The target is acyl carrier protein from Exiguobacterium sp.

Target sequence: MTKEQILVDVQEAVAEKLGKDVSEITAEKSFKDDLGADSLEVMEMVMDLEDKFDITIEDEDAEKLATVGDVVAYIETKL

Starting antibody Fv, numbered sequentially along each chain: VH: QVQLVQSGAEVKKPGSSVKVSCKASGYTFTSDDISWVRQAPGQGLEYLGIIVPKFDKANYNEKFKGRVTITADKSTSTAYMELSSLRSEDTAVYYCAREGLDPNYNYTGFDVWGQGTMVTVSS VL: DVVMTQSPLSLPVTLGQPASISCRSSQSLLFSNGYNYLYWFQQRPGQSPRRLIYKVSNRASGVPDRFSGSGSGTDFTLKISRVEAEDVGVYYCMQGFERPFTFGQGTKLEIK

In silico complex, binder last:
């Protein structure tokens, strides 16, 4: 999958978890600062994405996932 | 301006390894991925794999998995491709290329290419 | 792997005349977002490839409007409305739908 294809699936998951419109979920958006996610919501999104893509997101890498774009780039390394 | 500058041409013997460098400038190195593509003399283009510099993690064309290693050094804004167990059929020009995003965050394919590095494998 | 097949492989064209290059994929390049992940590159003699067209029909920056792309699913076309001397080179299509990304064999355009 390309980054753009991965982004489509990530947008759907993030929008559902945070109750946001998919159009608000762009690559430069920060989960906490821009999308208003708290620490629990971020952890739950990570778990949802692990299930969605059938991957494992390592704890040390999860700390680096500040933006939607970071998540897309990381998932690309796992597929 | 965005630029990818590769290391110079190399002549290698079968069974050895080669490591090609690709130094990036004109953009934030960790913001975009770098792919490696090769072209045998008189032949088409063949994708080897990609490095995601933010995480220093690579994904490989399965054809080359086990022989190719792709890495990034964030401190020097440089990507590397190493190919081991070289054979004569590995003789090619090796390119690095940046995977681009347009202003609307759409993936645009390889928008910037290095000048190429000729690797000649001769017995 | 997705196989990309170009035709013709050799394309002699009279200066000022149109040119057309076909590219076919072994599977659909259409993703659920409605886009086809088909790309065109130009390689002039002695140079690195350069991007021409992305996602079927979008011209890259600096590409003249005489270049256009079309197609959907498995069948795609690159057209040059009026060939100029600087257009000499090899043209590649590429699929960016799934890994590994794969290229067509190339079409060598020459002025006859």
């Amino acid at each position: 999958m390309t980054k753009e294809q991965i982004l489509v699936d990530v947008q759907e998951a993030v929008a559902e978890k945070l109750g946001k419109d998919v159009s608000e979920i762009t690559a430069e958006k920060s989960f906490k600062d821009d999308l208003g996610a708290d620490s629990l919501e971020v952890m739950e999104m990570v778990m949802d994405l692990e299930d969605k893509f059938d991957i494992t997101i390592e704890d040390e890498d999860a700390e680096k996932l500040a933006t939607v774009g970071d998540v897309v780039a990381y998932i690309e390394t796992k597929l | 301006q965005v630029q990818l500058v590769q290391s110079g041409a190399e002549v290698k013997k079968p069974g050895s390894s080669v490591k090609v460098s690709c130094k990036a400038s004109g953009y934030t190195f960790t913001s975009d991925d770098i792919s490696w593509v090769r072209q045998a003399p008189g032949q088409g283009l063949e994708y080897l794999g990609i490095i995601v510099p933010k995480f220093d993690k690579a994904n490989y064309n399965e054809k080359f998995k086990g022989r190719v290693t792709i890495t990034a050094d964030k401190s020097t804004s440089t990507a590397y491709m190493e190919l081991s167990s070289l054979r004569s059929e590995d003789t090619a020009v090796y390119y690095c290329a940046r995977e681009g995003l347009d202003p609307n965050y759409n993936y645009t394919g390889f928008d910037v290419w290095g000048q190429g590095t000729m690797v000649t494998v001769s017995s | 792997d997705v196989v990309m097949t170009q035709s013709p492989l050799s394309l002699p064209v009279t200066l000022g005349q149109p040119a057309s290059i076909s590219c076919r994929s072994s599977q659909s390049l259409l993703f659920s977002n409605g886009y086809n992940y088909l790309y065109w590159f130009q390689q002039r003699p002695g140079q690195s490839p350069r991007r021409l067209i992305y996602k079927v029909s979008n011209r890259a920056s600096g590409v003249p409007d005489r270049f256009s792309g079309s197609g959907s699913g498995t069948d795609f076309t690159l057209k040059i409305s009026r060939v100029e001397a600087e257009d000499v080179g090899v043209y590649y299509c590429m699929q960016g739908f799934e890994r590994p990304f794969t290229f067509g064999q190339g079409t060598k355009l020459e002025i006859k």

All structures and binding outcomes here are computed predictions, not measurements.

## Trial 1: Heavy-chain 106, light-chain 31

How does mutating heavy-chain asparagine 106 to aspartate and light-chain phenylalanine 31 to histidine affect binding?

Prediction: Negative, and strongly so. In the starting design, our reference, light-chain Phe31 rests against target Gln5 and Val8, while heavy-chain Asn106 grazes target Glu4. The variant has no reliable pose. A more polar ring beside valine or a new acid near glutamate could each be responsible.

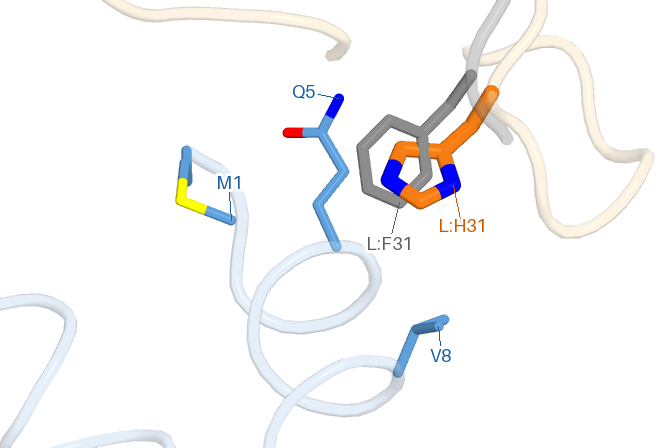
Light-chain phenylalanine 31 to histidine beside target Met1, Gln5 and Val8, with the old side chain gray, the new one orange and target residues blue. Here and below, any dashes link polar atoms that lie close in one sampled model; the description keeps to bonds found in a majority of the models.

## Trial 2: Heavy-chain 52 and 54

What's the likely effect of mutating heavy-chain valine 52 to leucine and lysine 54 to glutamate?

Prediction: Likely a loss in binding. Heavy-chain Val52 sits against target Ala73 and Thr77, and Lys54 forms a salt bridge with target Asp70. The variant cannot be placed confidently. Turning that attraction into repulsion is a plausible cause, though the bulkier leucine may contribute.

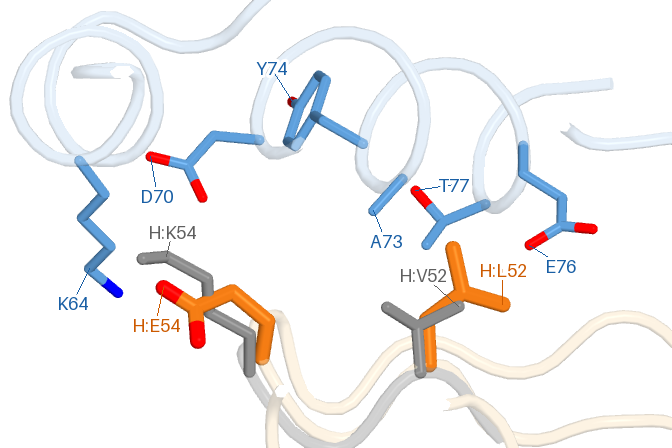
Heavy-chain valine 52 to leucine and lysine 54 to glutamate, overlaid on the reference pose near target Asp70, Ala73 and Thr77.

## Trial 3: Light-chain 37

Does mutating light-chain tyrosine 37 to arginine raise binding?

Prediction: It doesn't; it lowers it sharply. Tyr37, in CDR-L1, lies against target Glu4 and Gln5. Arginine might seem a natural partner for glutamate, but no dependable complex emerges, suggesting that the ring's shape matters more here than an opposite charge.

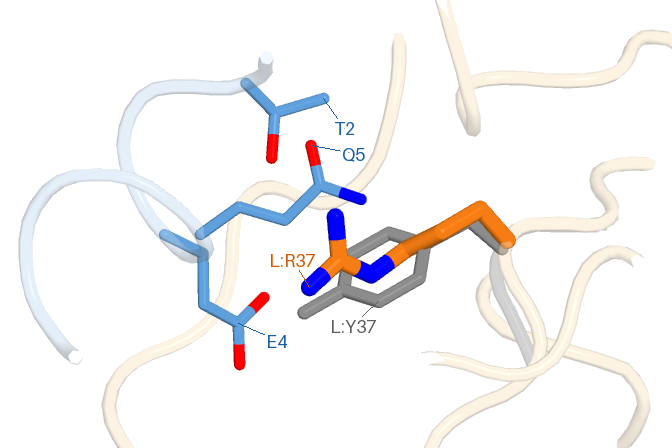
Light-chain tyrosine 37 to arginine, overlaid on the reference pose near target Thr2, Glu4 and Gln5.

## Trial 4: Heavy-chain 55

Would mutating heavy-chain phenylalanine 55 to methionine hurt the antibody's grip?

Prediction: No, it would improve it. Phe55, in CDR-H2, contacts target Lys64, Leu65, Ala73 and Tyr74. Methionine trades the Lys64 contact for target Asp70, and heavy-chain Asn59 gains a hydrogen bond to the backbone of target Thr77. A flexible hydrophobic chain may follow this helical surface better than a rigid ring does. Met55 joins the reference.

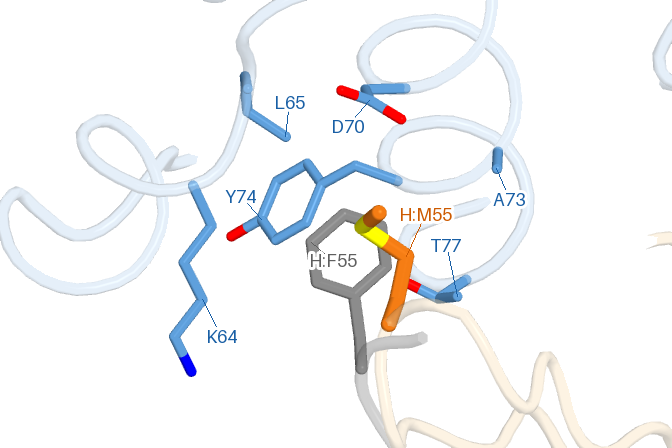
Heavy-chain phenylalanine 55 to methionine among target Lys64, Leu65, Asp70, Ala73, Tyr74 and Thr77.

## Trial 5: Light-chain 32 and 99

Is mutating light-chain serine 32 to lysine and arginine 99 to methionine likely to strengthen binding?

Prediction: No, it probably weakens it. Ser32 only brushes target Val8. Lysine settles against that valine and forms salt bridges with target Asp9 and Glu12, though it also approaches the like charge of target Lys52. Meanwhile, Met99 gives up arginine's packing and salt bridge with target Glu76 and scarcely reaches target Met1. Heavy-chain Asn59 also loses its bond to target Thr77. In this setting the losses seem to outweigh the gains, and the reference stays.

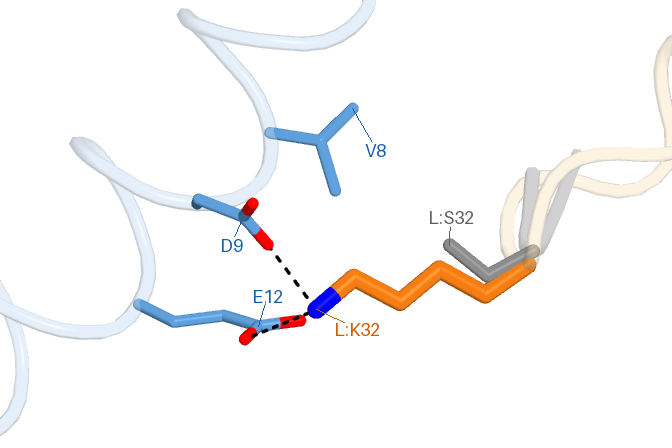
Light-chain serine 32 to lysine beside target Val8, Asp9 and Glu12.

## Trial 6: Light-chain 31 and 33

Does mutating light-chain phenylalanine 31 to threonine and asparagine 33 to isoleucine push affinity up or down?

Prediction: Down, by a lot. In this reference Phe31 covers target Met1, Gln5 and Val8, while Asn33 skims target Glu4 and Val8. The variant's placement is uncertain. Threonine is probably too small to stand in for the ring, but isoleucine may share the blame.

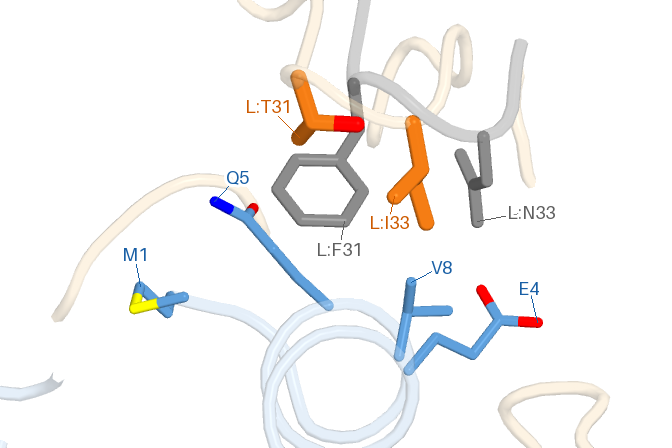
Light-chain phenylalanine 31 to threonine and asparagine 33 to isoleucine near target Met1, Glu4, Gln5 and Val8.

## Trial 7: Light-chain 96 and 98

What does mutating light-chain glycine 96 to serine and glutamate 98 to lysine do to binding?

Prediction: Positive. Gly96 makes only glancing contact with target Thr2 and Gln5, whereas Ser96 forms a backbone-to-backbone hydrogen bond with target Met1. Light-chain Phe97 and Arg99 also gain bonds to that backbone, although position 98 itself hardly touches Met1 before or after. Heavy-chain Tyr107 gains packing on target Glu4, heavy-chain Glu99 is no longer close to the like charge of target Glu76, and heavy-chain Lys57 loses its salt bridge with target Asp61.

Serine may steady CDR-L3, and lysine may suit this acidic target, but their effects cannot be separated. Both join the reference.

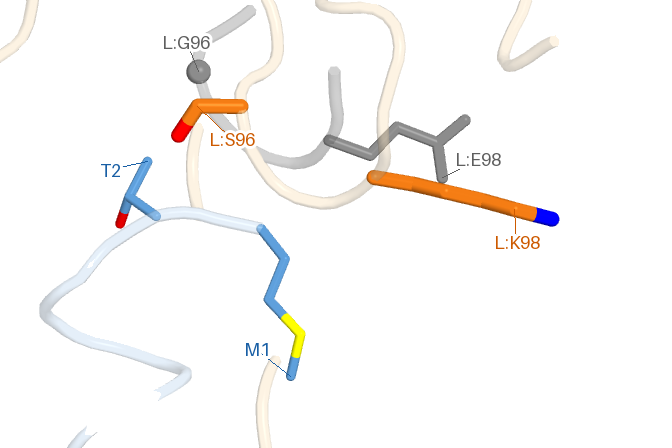
Light-chain glycine 96 to serine and glutamate 98 to lysine beside target Met1 and Thr2.

## Trial 8: Heavy-chain 103

What's the likely effect of mutating heavy-chain proline 103 to aspartate?

Prediction: Likely no real change. Neither residue at this CDR-H3 position makes lasting contact with the target. Heavy-chain Tyr107 loses its packing on target Glu4, apparently at little cost. The reference keeps proline.

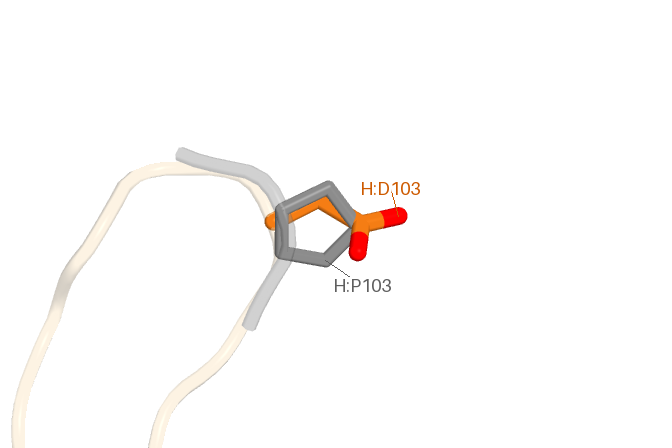
Heavy-chain proline 103 to aspartate, with no target residue near enough to draw.

## Trial 9: Heavy-chain 54, light-chain 31

Does mutating heavy-chain lysine 54 to arginine and light-chain phenylalanine 31 to glutamine raise binding?

Prediction: It doesn't; it lowers it greatly. Heavy-chain Arg54 preserves the salt bridge with target Asp70 and adds packing there and on target Gly69. Light-chain Gln31 still meets target Gln5 but lets go of the hydrophobic Met1 and Val8, which makes the missing ring the likelier cause.

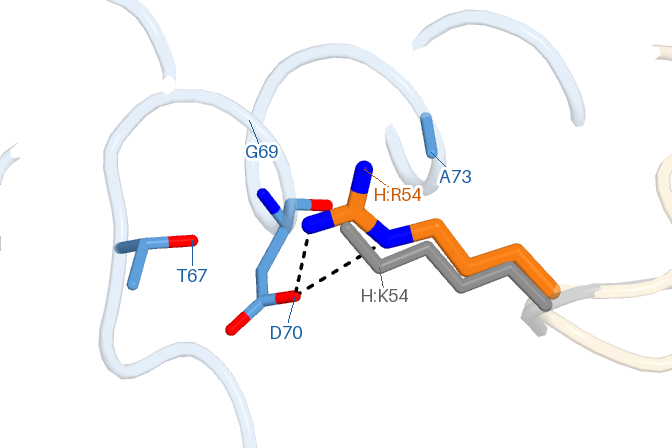
Heavy-chain lysine 54 to arginine near target Thr67, Gly69, Asp70 and Ala73.

## Trial 10: Heavy-chain 105 and 106

Would mutating heavy-chain tyrosine 105 to asparagine and asparagine 106 to glutamine hurt the antibody's grip?

Prediction: Yes, it would weaken binding severely. Tyr105 spans target Lys3, Leu7, Ala27 and Val72, a largely hydrophobic patch where the small, polar asparagine finds no lasting hold. Position 106 just grazes target Glu4 either way, so losing tyrosine probably matters more. Elsewhere, light-chain Ser96 and Phe101 lose their contacts with target Met1 and Thr2, and some added CDR-H2 packing does not appear to compensate.

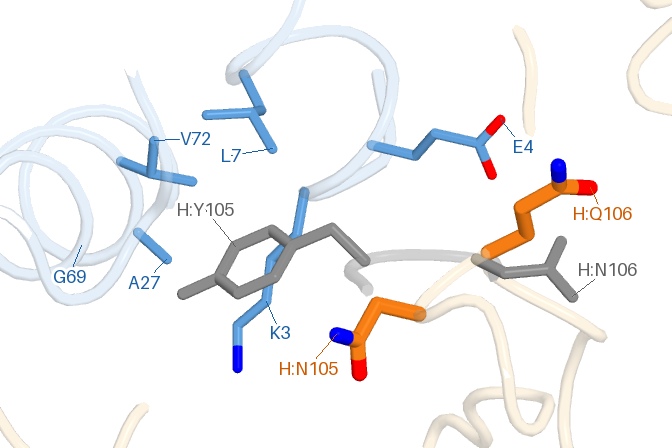
Heavy-chain tyrosine 105 to asparagine and asparagine 106 to glutamine near target Lys3, Glu4, Leu7, Ala27 and Val72.

## Trial 11: Light-chain 96 and 99

Is mutating light-chain serine 96 to glutamate and arginine 99 to glutamate likely to strengthen binding?

Prediction: No, it probably weakens it badly. Both original residues hydrogen-bond to the backbone of target Met1, and Arg99 also pairs with target Glu76. The variant finds no convincing pose. Two new acids may be repelled by the target, or glutamate may be too large for position 96.

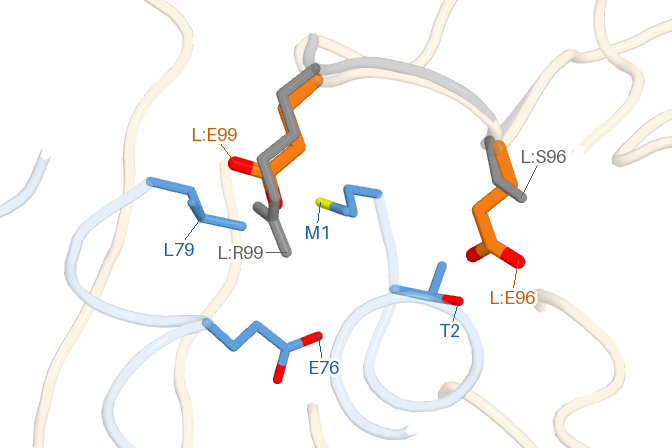
Light-chain serine 96 and arginine 99, each to glutamate, overlaid on the reference pose near target Met1, Thr2, Glu76 and Leu79.

## Trial 12: Light-chain 55 and 101

Does mutating light-chain lysine 55 to threonine and phenylalanine 101 to isoleucine push affinity up or down?

Prediction: Far down. Lys55 forms a salt bridge with target Glu4, and Phe101 leans on target Thr2. There is no trustworthy pose to inspect, but threonine cannot supply the charge and isoleucine may not fill the ring's space.

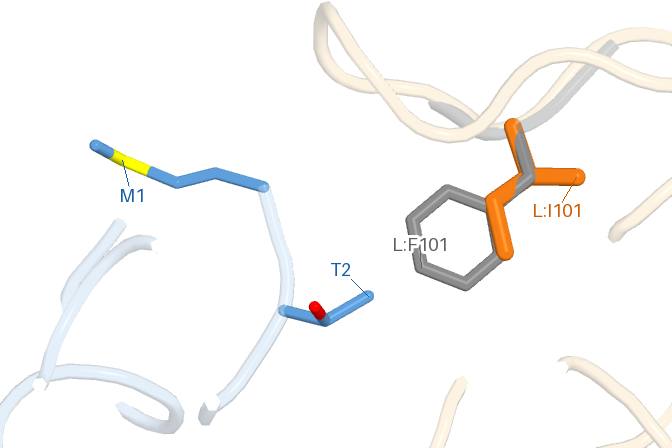
Light-chain phenylalanine 101 to isoleucine, overlaid on the reference pose near target Met1 and Thr2.

## Trial 13: Light-chain 31 and 37

How does mutating light-chain phenylalanine 31 to valine and tyrosine 37 to phenylalanine affect binding?

Prediction: Negative, by a wide margin. The variant has no well-defined pose, so the reference supplies the clues. Valine has less reach than the ring covering target Met1, Gln5 and Val8, and phenylalanine lacks the hydroxyl with which Tyr37 presumably makes its hydrogen bond to target Glu4. Hydrophobic character alone seems insufficient for this pair.

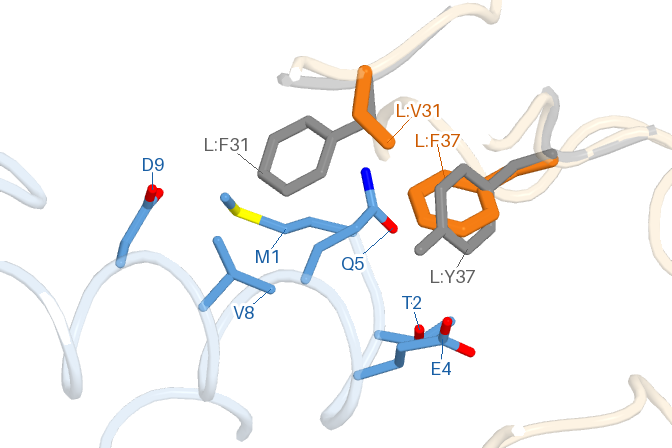
Light-chain phenylalanine 31 to valine and tyrosine 37 to phenylalanine, overlaid on the reference pose near target Met1, Glu4, Gln5 and Val8.

## Trial 14: Heavy-chain 55 and 59

What's the likely effect of mutating heavy-chain methionine 55 to isoleucine and asparagine 59 to tryptophan?

Prediction: Likely a large loss in binding. Met55 reaches target Leu65, Asp70, Ala73, Tyr74 and Thr77, while the shorter, branched isoleucine retains only Ala73 and Tyr74. Trp59 rests on target Thr77 and Leu79, keeping asparagine's hydrogen bond to the Leu79 backbone but not the one to Thr77. These losses apparently outweigh gains elsewhere, including a restored salt bridge between heavy-chain Lys57 and target Asp61.

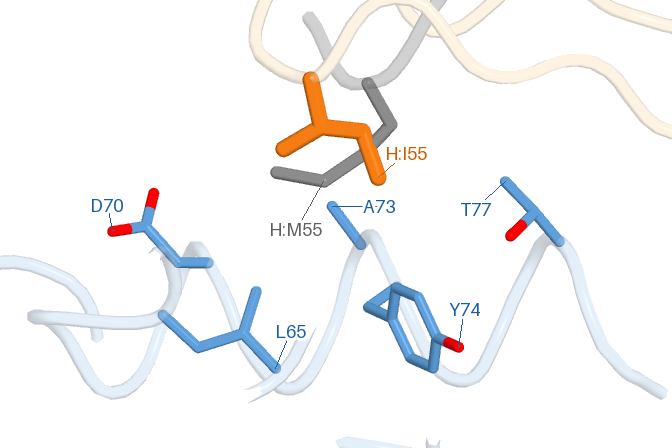
Heavy-chain methionine 55 to isoleucine among target Leu65, Asp70, Ala73, Tyr74 and Thr77.

## Trial 15: Heavy-chain 54, light-chain 101

Does mutating heavy-chain lysine 54 to arginine and light-chain phenylalanine 101 to arginine raise binding?

Prediction: It doesn't; it lowers it steeply. Neither arginine holds a stable contact, so the salt bridge to target Asp70 and the packing on target Thr2 disappear, as does the bond from light-chain Ser96 to target Met1. Since heavy-chain Arg54 can make its bridge in trial 9, the charge at light-chain 101 is the stronger suspect.

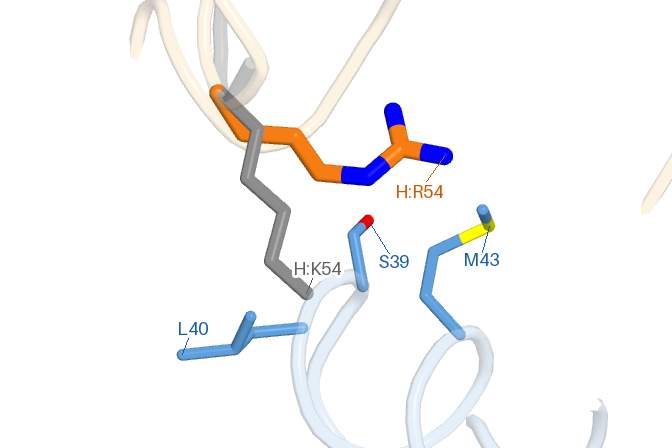
Heavy-chain lysine 54 to arginine, with the reference overlaid on the variant's pose near target Ser39, Leu40 and Met43.

## Trial 16: Light-chain 32 and 33

Would mutating light-chain serine 32 to phenylalanine and asparagine 33 to threonine hurt the antibody's grip?

Prediction: Yes, it would weaken binding greatly. Both original residues only skim target Val8, with Asn33 also near target Glu4, and the variant cannot be positioned reliably. Such faint contacts don't explain the result, though crowding or a reshaped CDR-L1 might.

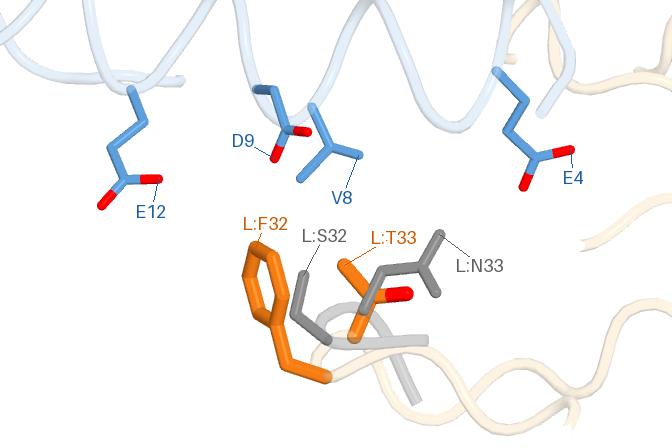
Light-chain serine 32 to phenylalanine and asparagine 33 to threonine, overlaid on the reference pose near target Glu4, Val8, Asp9 and Glu12.

## Trial 17: Light-chain 32 and 99

Is mutating light-chain serine 32 to lysine and arginine 99 to methionine likely to strengthen binding of the current reference?

Prediction: Yes, likely. As in trial 5, Lys32 turns a faint touch on target Val8 into packing and forms salt bridges with target Asp9 and Glu12, despite nearby target Lys52. Met99 gives up arginine's bonds to target Glu76 and Met1. Heavy-chain Asn59 now shifts a hydrogen bond from the backbone of target Thr77 to that of Glu76, while heavy-chain Tyr107 loses packing on target Glu4.

The only sequence differences from trial 5 are light-chain Ser96 and Lys98. Perhaps a CDR-L3 already anchored to target Met1 can spare its arginine. Both mutations are kept.

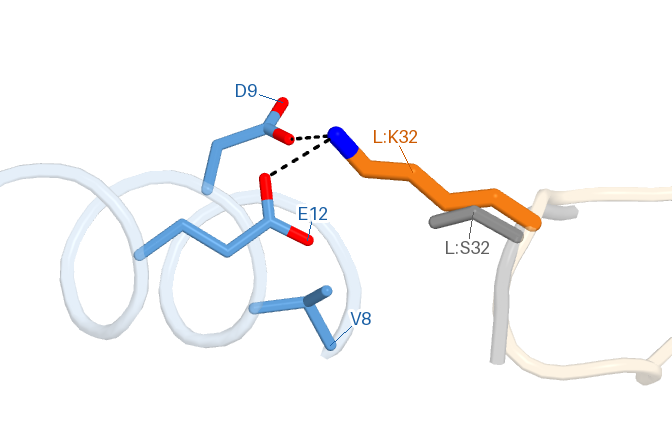
Light-chain serine 32 to lysine near target Val8, Asp9 and Glu12.

## What the target wants

The best design comes from trial 17 and is predicted to bind far better than the start, with a confidently modelled interface. It carries heavy-chain Met55 and light-chain Lys32, Ser96, Lys98 and Met99.

Final sequence: VH: QVQLVQSGAEVKKPGSSVKVSCKASGYTFTSDDISWVRQAPGQGLEYLGIIVPKMDKANYNEKFKGRVTITADKSTSTAYMELSSLRSEDTAVYYCAREGLDPNYNYTGFDVWGQGTMVTVSS VL: DVVMTQSPLSLPVTLGQPASISCRSSQSLLFKNGYNYLYWFQQRPGQSPRRLIYKVSNRASGVPDRFSGSGSGTDFTLKISRVEAEDVGVYYCMQSFKMPFTFGQGTKLEIK

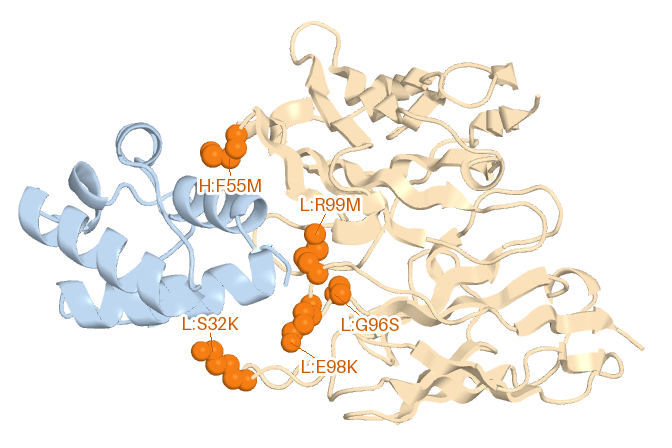
The final complex, with the target pale blue, the antibody pale orange and side chains that differ from the start as orange spheres.

Around the target's N-terminus and first helix, the predictions favor aromatic residues at light-chain 31, 37 and 101 and heavy-chain 105, although only Tyr37 is tested alone. They also favor a CDR-L3 whose backbone bonds to target Met1, as seen with light-chain Ser96 and Lys98 together. Along the target's last helix, they prefer flexible methionine at heavy-chain 55, with heavy-chain Asn59 bonding to the target backbone.

The favored design also sets lysines opposite the target's acids: heavy-chain 54 against Asp70, light-chain 55 against Glu4, and light-chain 32 against Asp9 and Glu12. That last lysine, paired with light-chain Met99, is predicted to help only once Ser96 and Lys98 are present. The predictions argue against placing acids near the target's own, shrinking the contact rings, or exchanging those rings for polar or charged side chains.